# A helical minibinder against a Mytilus C1q domain

The binder covered a patch of strands and adjoining loops on a C1q domain-containing protein from the mussel Mytilus. It was a mixed surface, with a few hydrophobic side chains set among hydroxyls, charged groups and accessible backbone. Every structure here was computed, and every statement about binding was inferred from those predictions, with nothing measured.

Target sequence: MFCDEQNYYMVYDCVKQRGVAFTATLGDHRTNLTLHEILRYDHVMTNEGNSFSGVTGMFTAPYAGVYVFDVTIGVNGAGATDVSIVKNGVYLQRVYGHATTNWETASASVTVHLNAEDHVYVKNSNYNHGLIGHDLTTFSGFMVQPDCAL

Starting binder sequence: SEKRRQDIEEGLYDVNNLLHFVADKPELKAQAQELKAMLEVGEGIDVLAILERLYELFQEVDELESQ

Predicted starting complex, target first:
């Protein structure tokens, strides 16, 4: 019996979506942070792909791929603030800021591969931290490339 | 009432994400499924309290995953 020679293919359907990206900020100051609290952001300014929730503070990856996340914290003169970028409970990047007299900012970014449905969020990493509002404290991210080429 | 409808839609989005996050945690999964059922009914429920409970469940899962 003759059949087509079939190479064993996994057919890869690449989904190319425009705009998996978000920017969220704090409008109001935060002063009573609980240790390990997932930070929520009250100003969702950009939410392409509807992958970020201001209610939970969670980004949920709609596609497997490479993503960039950026965090900026605004710190007042009351001391130090320490937050972390987290993926599914695993710490990716720490952001530490200390201010003595005036408001200061500290920022960090991480580039990471995500599977679909992975969650990325920002956690408060210490006690007695304030976060400055007025859109100084921010969390943003975007998809650089999905796993599949089109 | 438009705000309430938007809050229900947000809650349904969040609970569906939570269900993936708790797929291997039966007790948390059951709580998420109950909240989802309430949101699907949409009437006679305190939507803002449900949204806060969803956030608390995400917090609990993060604590388990971080141990």

Helices 1 and 3 of the binder made the interface. Helix 1 ran from the target loop around N50 and S53, past T60, to E117 and H119. Helix 3 lay across target V55, T56 and M58, met the loop bearing I38 and R40, and ended beside Y121 and K123. Each variant was made from, and compared with, the best design at that point, called the template.

## Helix 3 along target I38 and M58

The first variant was Y55K/D62I/S66Y. Binder Y55 had rested against target I38, R40 and T56 and hydrogen-bonded to the I38 backbone. D62 had touched I38 and Y121, with a hydrogen bond to Y121 and a salt bridge to K123, while S66 had bonded to K123 and the backbone of G89.

Together the replacements were predicted to destabilize the complex severely, and the binder could no longer be placed reliably. Losing the polar network around target K123 along with the ring at binder position 55 was a plausible cause, though the damage could not be divided among them.

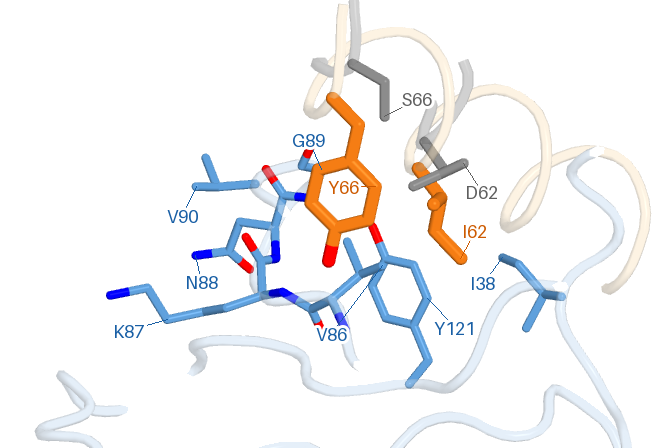
D62I and S66Y are laid onto the template's pose near target I38, G89 and Y121, with old side chains in gray, new ones in orange and target residues in blue. These views use one predicted model apiece and draw its polar contacts as dashes; some don't hold up in repeat predictions, and the text doesn't count them.

F58Y added a hydroxyl to a binder ring that lay on target T56 and M58. The predicted stability of the complex hardly moved, and the template kept F58. The tyrosine preserved those contacts and also reached target H119, so there seemed to be room for the hydroxyl, but little to gain from it in this setting.

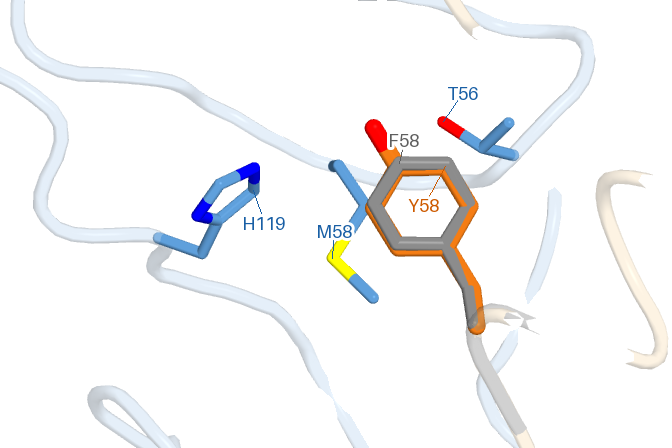
F58Y is shown with target T56, M58 and H119.

Next door, Q59W replaced a glutamine that leaned on target I38 and hydrogen-bonded to its backbone. A large destabilization of the complex was predicted, with no dependable binding geometry. Tryptophan probably could not reproduce the bond made by the slender, flexible amide, and its bulk may have crowded the loop.

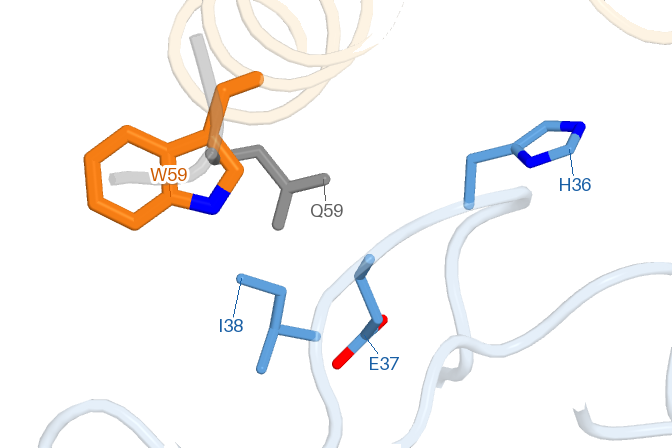
Q59W is shown beside target H36, E37 and I38.

## Helix 1 from target H119 to the N50 loop

F21Y altered the binder ring that sat against target N88 and H119. This replacement was predicted to destabilize the complex greatly, and the binder's position became uncertain. Since only a hydroxyl had been added, the tip of the ring may have occupied a spot with no room or no partner for a polar group.

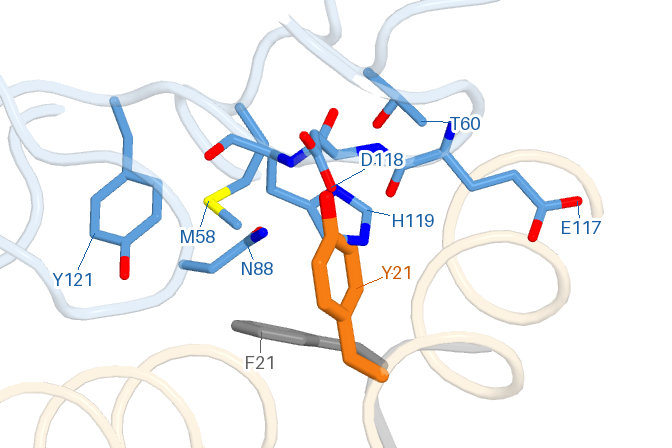
F21Y is overlaid on the template's pose among target M58, N88, H119 and Y121.

Earlier in the helix, Y13K replaced a tyrosine that touched target S51 and hydrogen-bonded to the backbone of N50 and S51. Lysine was predicted to stabilize the complex, and this variant became the template.

K13 lay along target N50, bonding to both its side chain and its backbone, and also reached the backbone of F52. An ammonium group on a flexible chain can donate hydrogen bonds in several directions, which probably suited the oxygens of this loop better than a hydroxyl on a rigid ring.

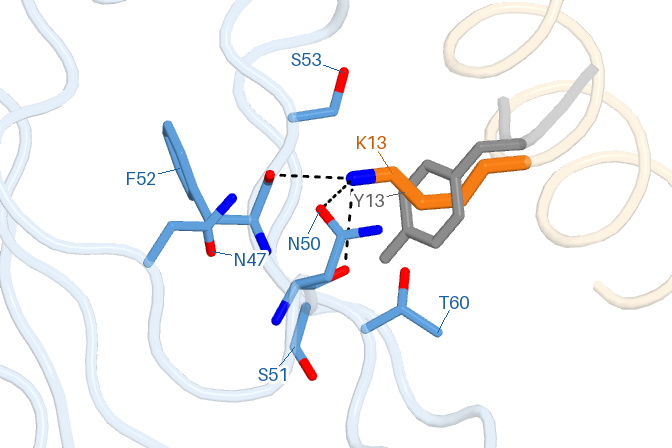
Y13K is shown with target N50, S51, F52 and S53.

F21L/E52H/E65K involved both helices. Binder F21 had contacted target N88 and H119, E52 had formed a salt bridge with R40, and E65 had only grazed N88 and G89. The prediction was a strongly destabilized complex without a trustworthy arrangement of the chains. Leucine lacks the flat face of phenylalanine, and a mostly neutral histidine is a poor substitute for an acid beside arginine. Either could have mattered, as could the charge reversal at position 65.

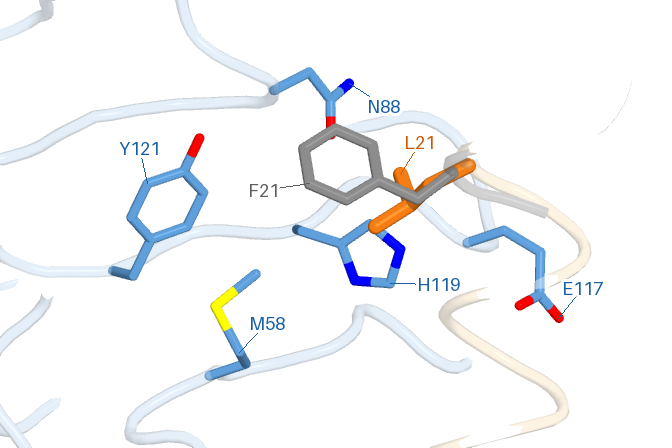
F21L is superimposed on the template's pose near target N88, H119 and Y121.

## Helix 3 from target T56 to K123

L54I changed a binder leucine that had no consistent contact with the target. It was predicted to stabilize the complex and joined K13 in the template.

The isoleucine merely brushed target T56. Elsewhere, binder H20 gained a hydrogen bond to target E117, while K13 lost its bond to the N50 backbone and L51 lost contact with V55. These exchanges did not clearly explain the gain, although a side chain branched closer to the backbone may have adjusted how the helices sat together.

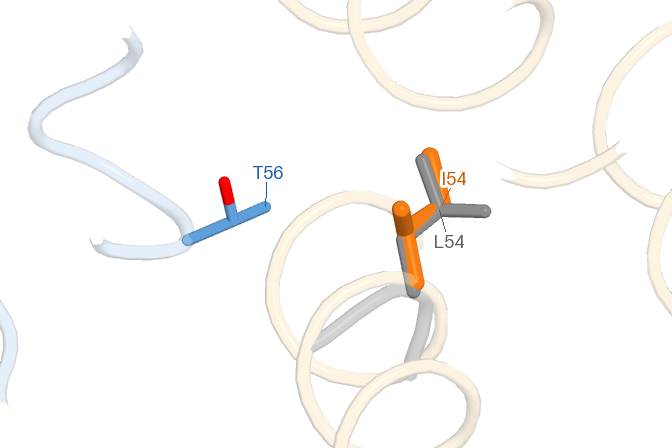
L54I is shown next to target T56.

Q59L/D62W/S66T followed. In the template, binder Q59 touched target E37 and I38 and bonded to the I38 backbone, D62 engaged I38, Y121 and K123, and S66 bonded to G89 and K123. The combination was predicted to destabilize the complex sharply, leaving no credible placement. Threonine kept a hydroxyl, but leucine removed the amide and tryptophan removed the charge. As with the earlier replacements at 59 and 62, hydrophobic bulk appeared to be a poor exchange for polar contacts.

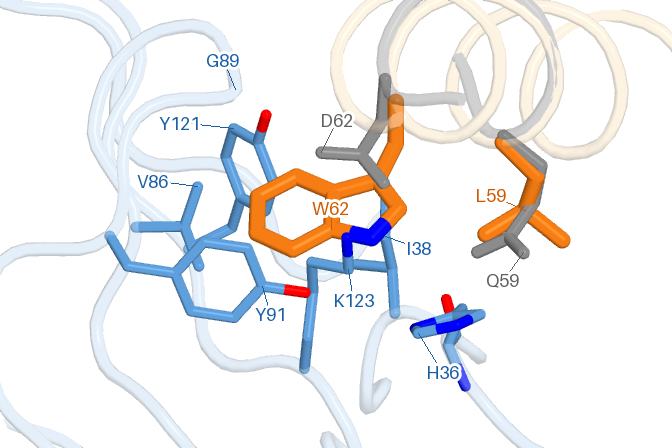
D62W and Q59L are laid onto the template's pose near target H36, I38, Y121 and K123.

## The contact face of helix 1

K13Y/F21R/E65D restored the original tyrosine at position 13, where lysine had bonded to target N50 and the F52 backbone. Binder F21 had by then been lying against N88, H119 and Y121, with E65 at the fringe of N88 and G89. This variant was predicted to destabilize the complex heavily, and its binding mode was unresolved. It undid a favorable replacement and put a charge where a nonpolar ring had been, both likely costs, while the effect of E65D could not be separated.

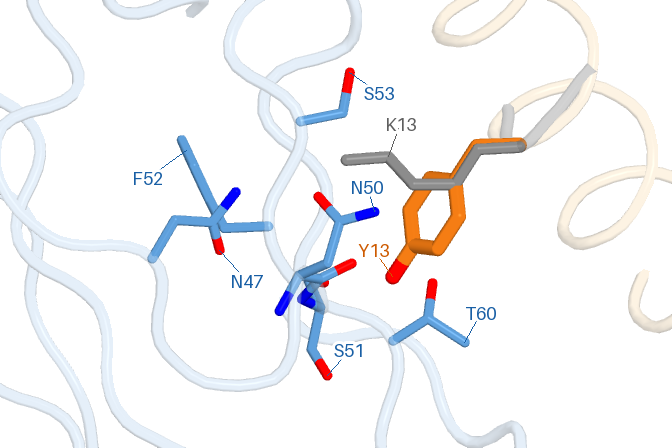
K13Y is overlaid on the template's pose beside target N50, S51 and F52.

In D14T/N17Y/D62W, all the outgoing residues were small and polar. Binder D14 had bonded to target S53 and touched T56, and N17 had bonded to T60 and, through its own backbone, to H119. D62 had held Y121 and K123. Here the complex was predicted to be greatly destabilized, and no convincing docking emerged. Disturbing close hydrogen bonds on both helices while adding large rings was probably more than the interface could absorb.

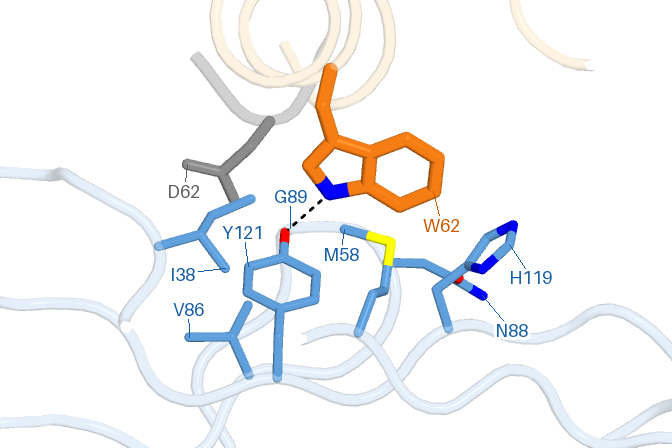
D62W is shown among target I38, V86, G89 and Y121.

K13F exchanged the lysine bonded to target N50 and F52 for a purely hydrophobic ring. On its own, it was predicted to destabilize the complex by a wide margin.

The phenylalanine lay against N50 and S51 without hydrogen bonding. Binder E10 picked up a contact with target V55, and H20 lost its bond to E117. Lysine had now outperformed both aromatic residues, which suggested that this loop rewarded hydrogen-bond donation, perhaps helped by positive charge, more than coverage by a ring.

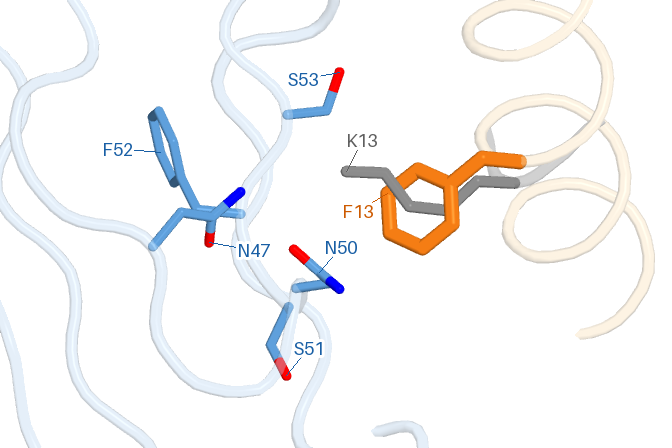
K13F is shown against target N50, S51 and F52.

## Around target M58, T60 and H119

F58Y/V61A/E65N brought back the tyrosine at 58 in new company. Binder F58 still rested on target T56 and M58, V61 had no lasting target contact, and E65 skimmed N88 and G89. The set was predicted to stabilize the complex, and all three replacements were carried forward.

Y58 kept the old contacts and this time both touched and hydrogen-bonded to target H119. A61 made no regular contact, and N65 remained marginal. Binder L51 regained target V55, whereas H20 lost its bond to E117, F21 its contact with N88, and S66 its bond to the G89 backbone. The new bond to H119 may have helped, but F58Y alone had been neutral on an earlier template, so the gain could not be assigned to any one replacement.

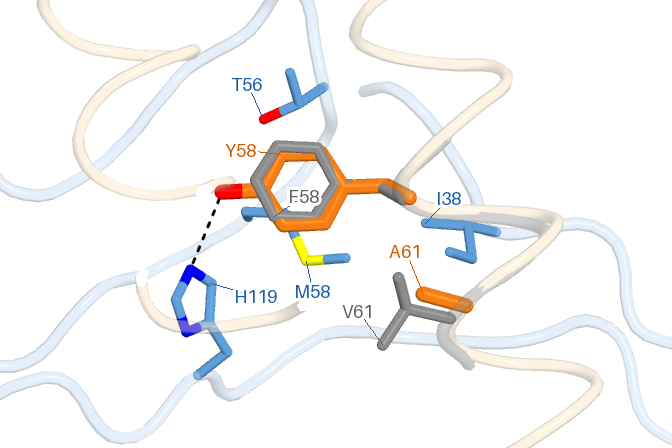
F58Y and V61A are shown with target I38, T56, M58 and H119.

N17Y, now made singly, replaced the asparagine that sat on target T60, bonded to it, and made a backbone hydrogen bond to H119. Tyrosine was predicted to destabilize the complex, so N17 stayed. The ring still touched T60, but the hydrogen bonds were gone, and a new contact between binder F21 and target M58 did not compensate. A short amide probably matched the spacing here better.

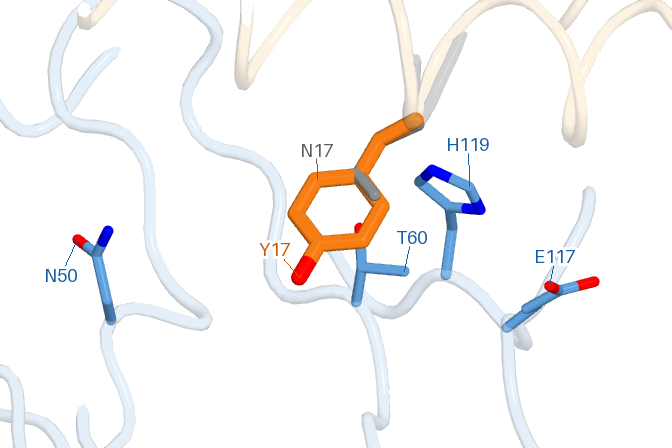
N17Y is shown near target N50, T60, E117 and H119.

## The binder's loop and the contacts around target S53

E43K reversed a charge in a binder loop that made no persistent contact with the target. The complex was predicted to be about as stable as before, and the replacement was not kept. Lysine found no steady partner on the target either, as would be expected outside the interface.

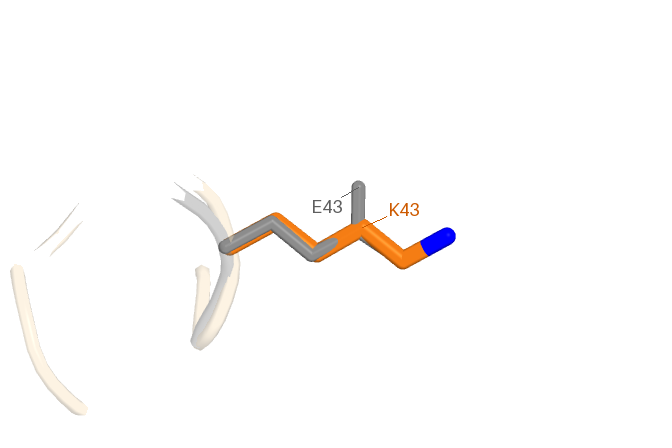
E43K is shown with no target residue near enough to be drawn.

D14P/Y58T/E63I came next. Binder D14 had bonded to target S53 and touched T56, Y58 had spanned T56, M58 and H119, and E63 had no regular target partner. These replacements were predicted to destabilize the complex profoundly.

P14 touched only target V55, and T58 kept T56 and M58 but fell short of H119. Binder E10 lost its bond to S53 and K13 its bonds to N50 and F52, although F21 gained M58 and S66 regained the G89 backbone. The losses near position 14 suggested that proline had distorted helix 1, but the smaller residue at 58 may also have contributed.

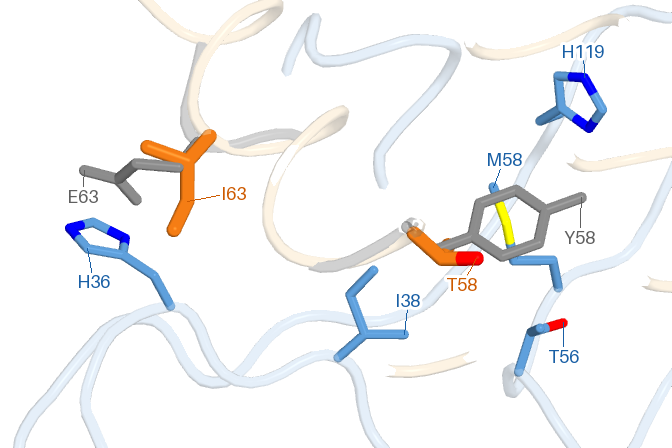
Y58T and E63I are shown with target I38, T56, M58 and H119.

E10Q removed the charge from a binder glutamate that hydrogen-bonded to target S53. Predicted stability was essentially unchanged, and the template retained E10. Glutamine kept the bond and added a contact with target V55, while binder K13 lost its bond to the F52 backbone. The negative charge therefore seemed dispensable when the hydrogen bond was preserved.

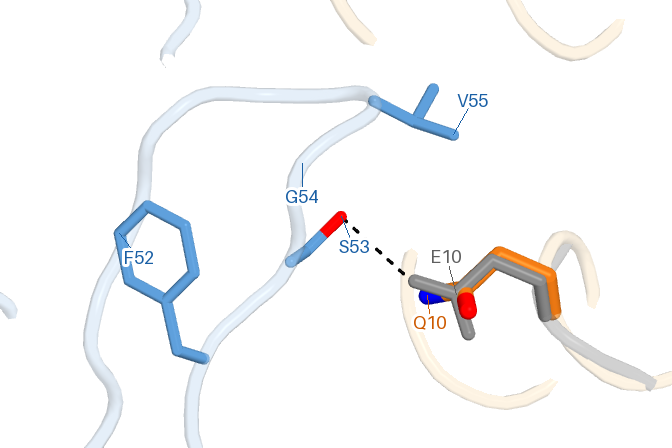
E10Q is shown beside target F52, S53, G54 and V55.

## The whole interface

The best design carried Y13K/L54I/F58Y/V61A/E65N. Its interface was modelled with confidence, and the replacements together were predicted to stabilize the complex greatly relative to the start.

Final binder sequence: SEKRRQDIEEGLKDVNNLLHFVADKPELKAQAQELKAMLEVGEGIDVLAILERIYELYQEADELNSQ

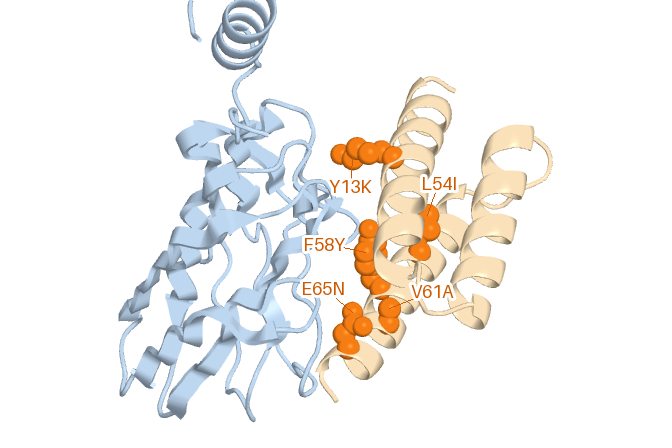
The final complex is shown with the target in pale blue, the binder in pale orange and the side chains that differ from the start as orange spheres.

The predictions favored an aromatic center surrounded by well-matched polar groups. In the center, binder F21 met target H119 and Y121, Y55 covered I38, R40 and T56, and position 58 covered T56 and M58. Phenylalanine or tyrosine served at 58, with tyrosine able to bond to H119 in the design that also had A61 and N65. Isoleucine was preferred to leucine at 54, for reasons the contacts left open.

On helix 1, the preferred residues were lysine at 13 for the target's N50 loop, glutamate or glutamine at 10 for S53, and asparagine at 17 for T60. On helix 3, glutamine at 59 suited the backbone around target I38. The best design also kept binder D14 for S53, E52 for R40, and D62 and S66 for K123, although these, like Y55, were only ever replaced in combination.

The predictions argued against rings at 13 and 17, tryptophan at 59 and even an added hydroxyl at 21. Less directly, they disfavored proline within helix 1 and hydrophobic residues at 62. Where this target presented backbone, a hydroxyl or a charge, they generally favored a polar partner of suitable reach over a larger hydrophobic one.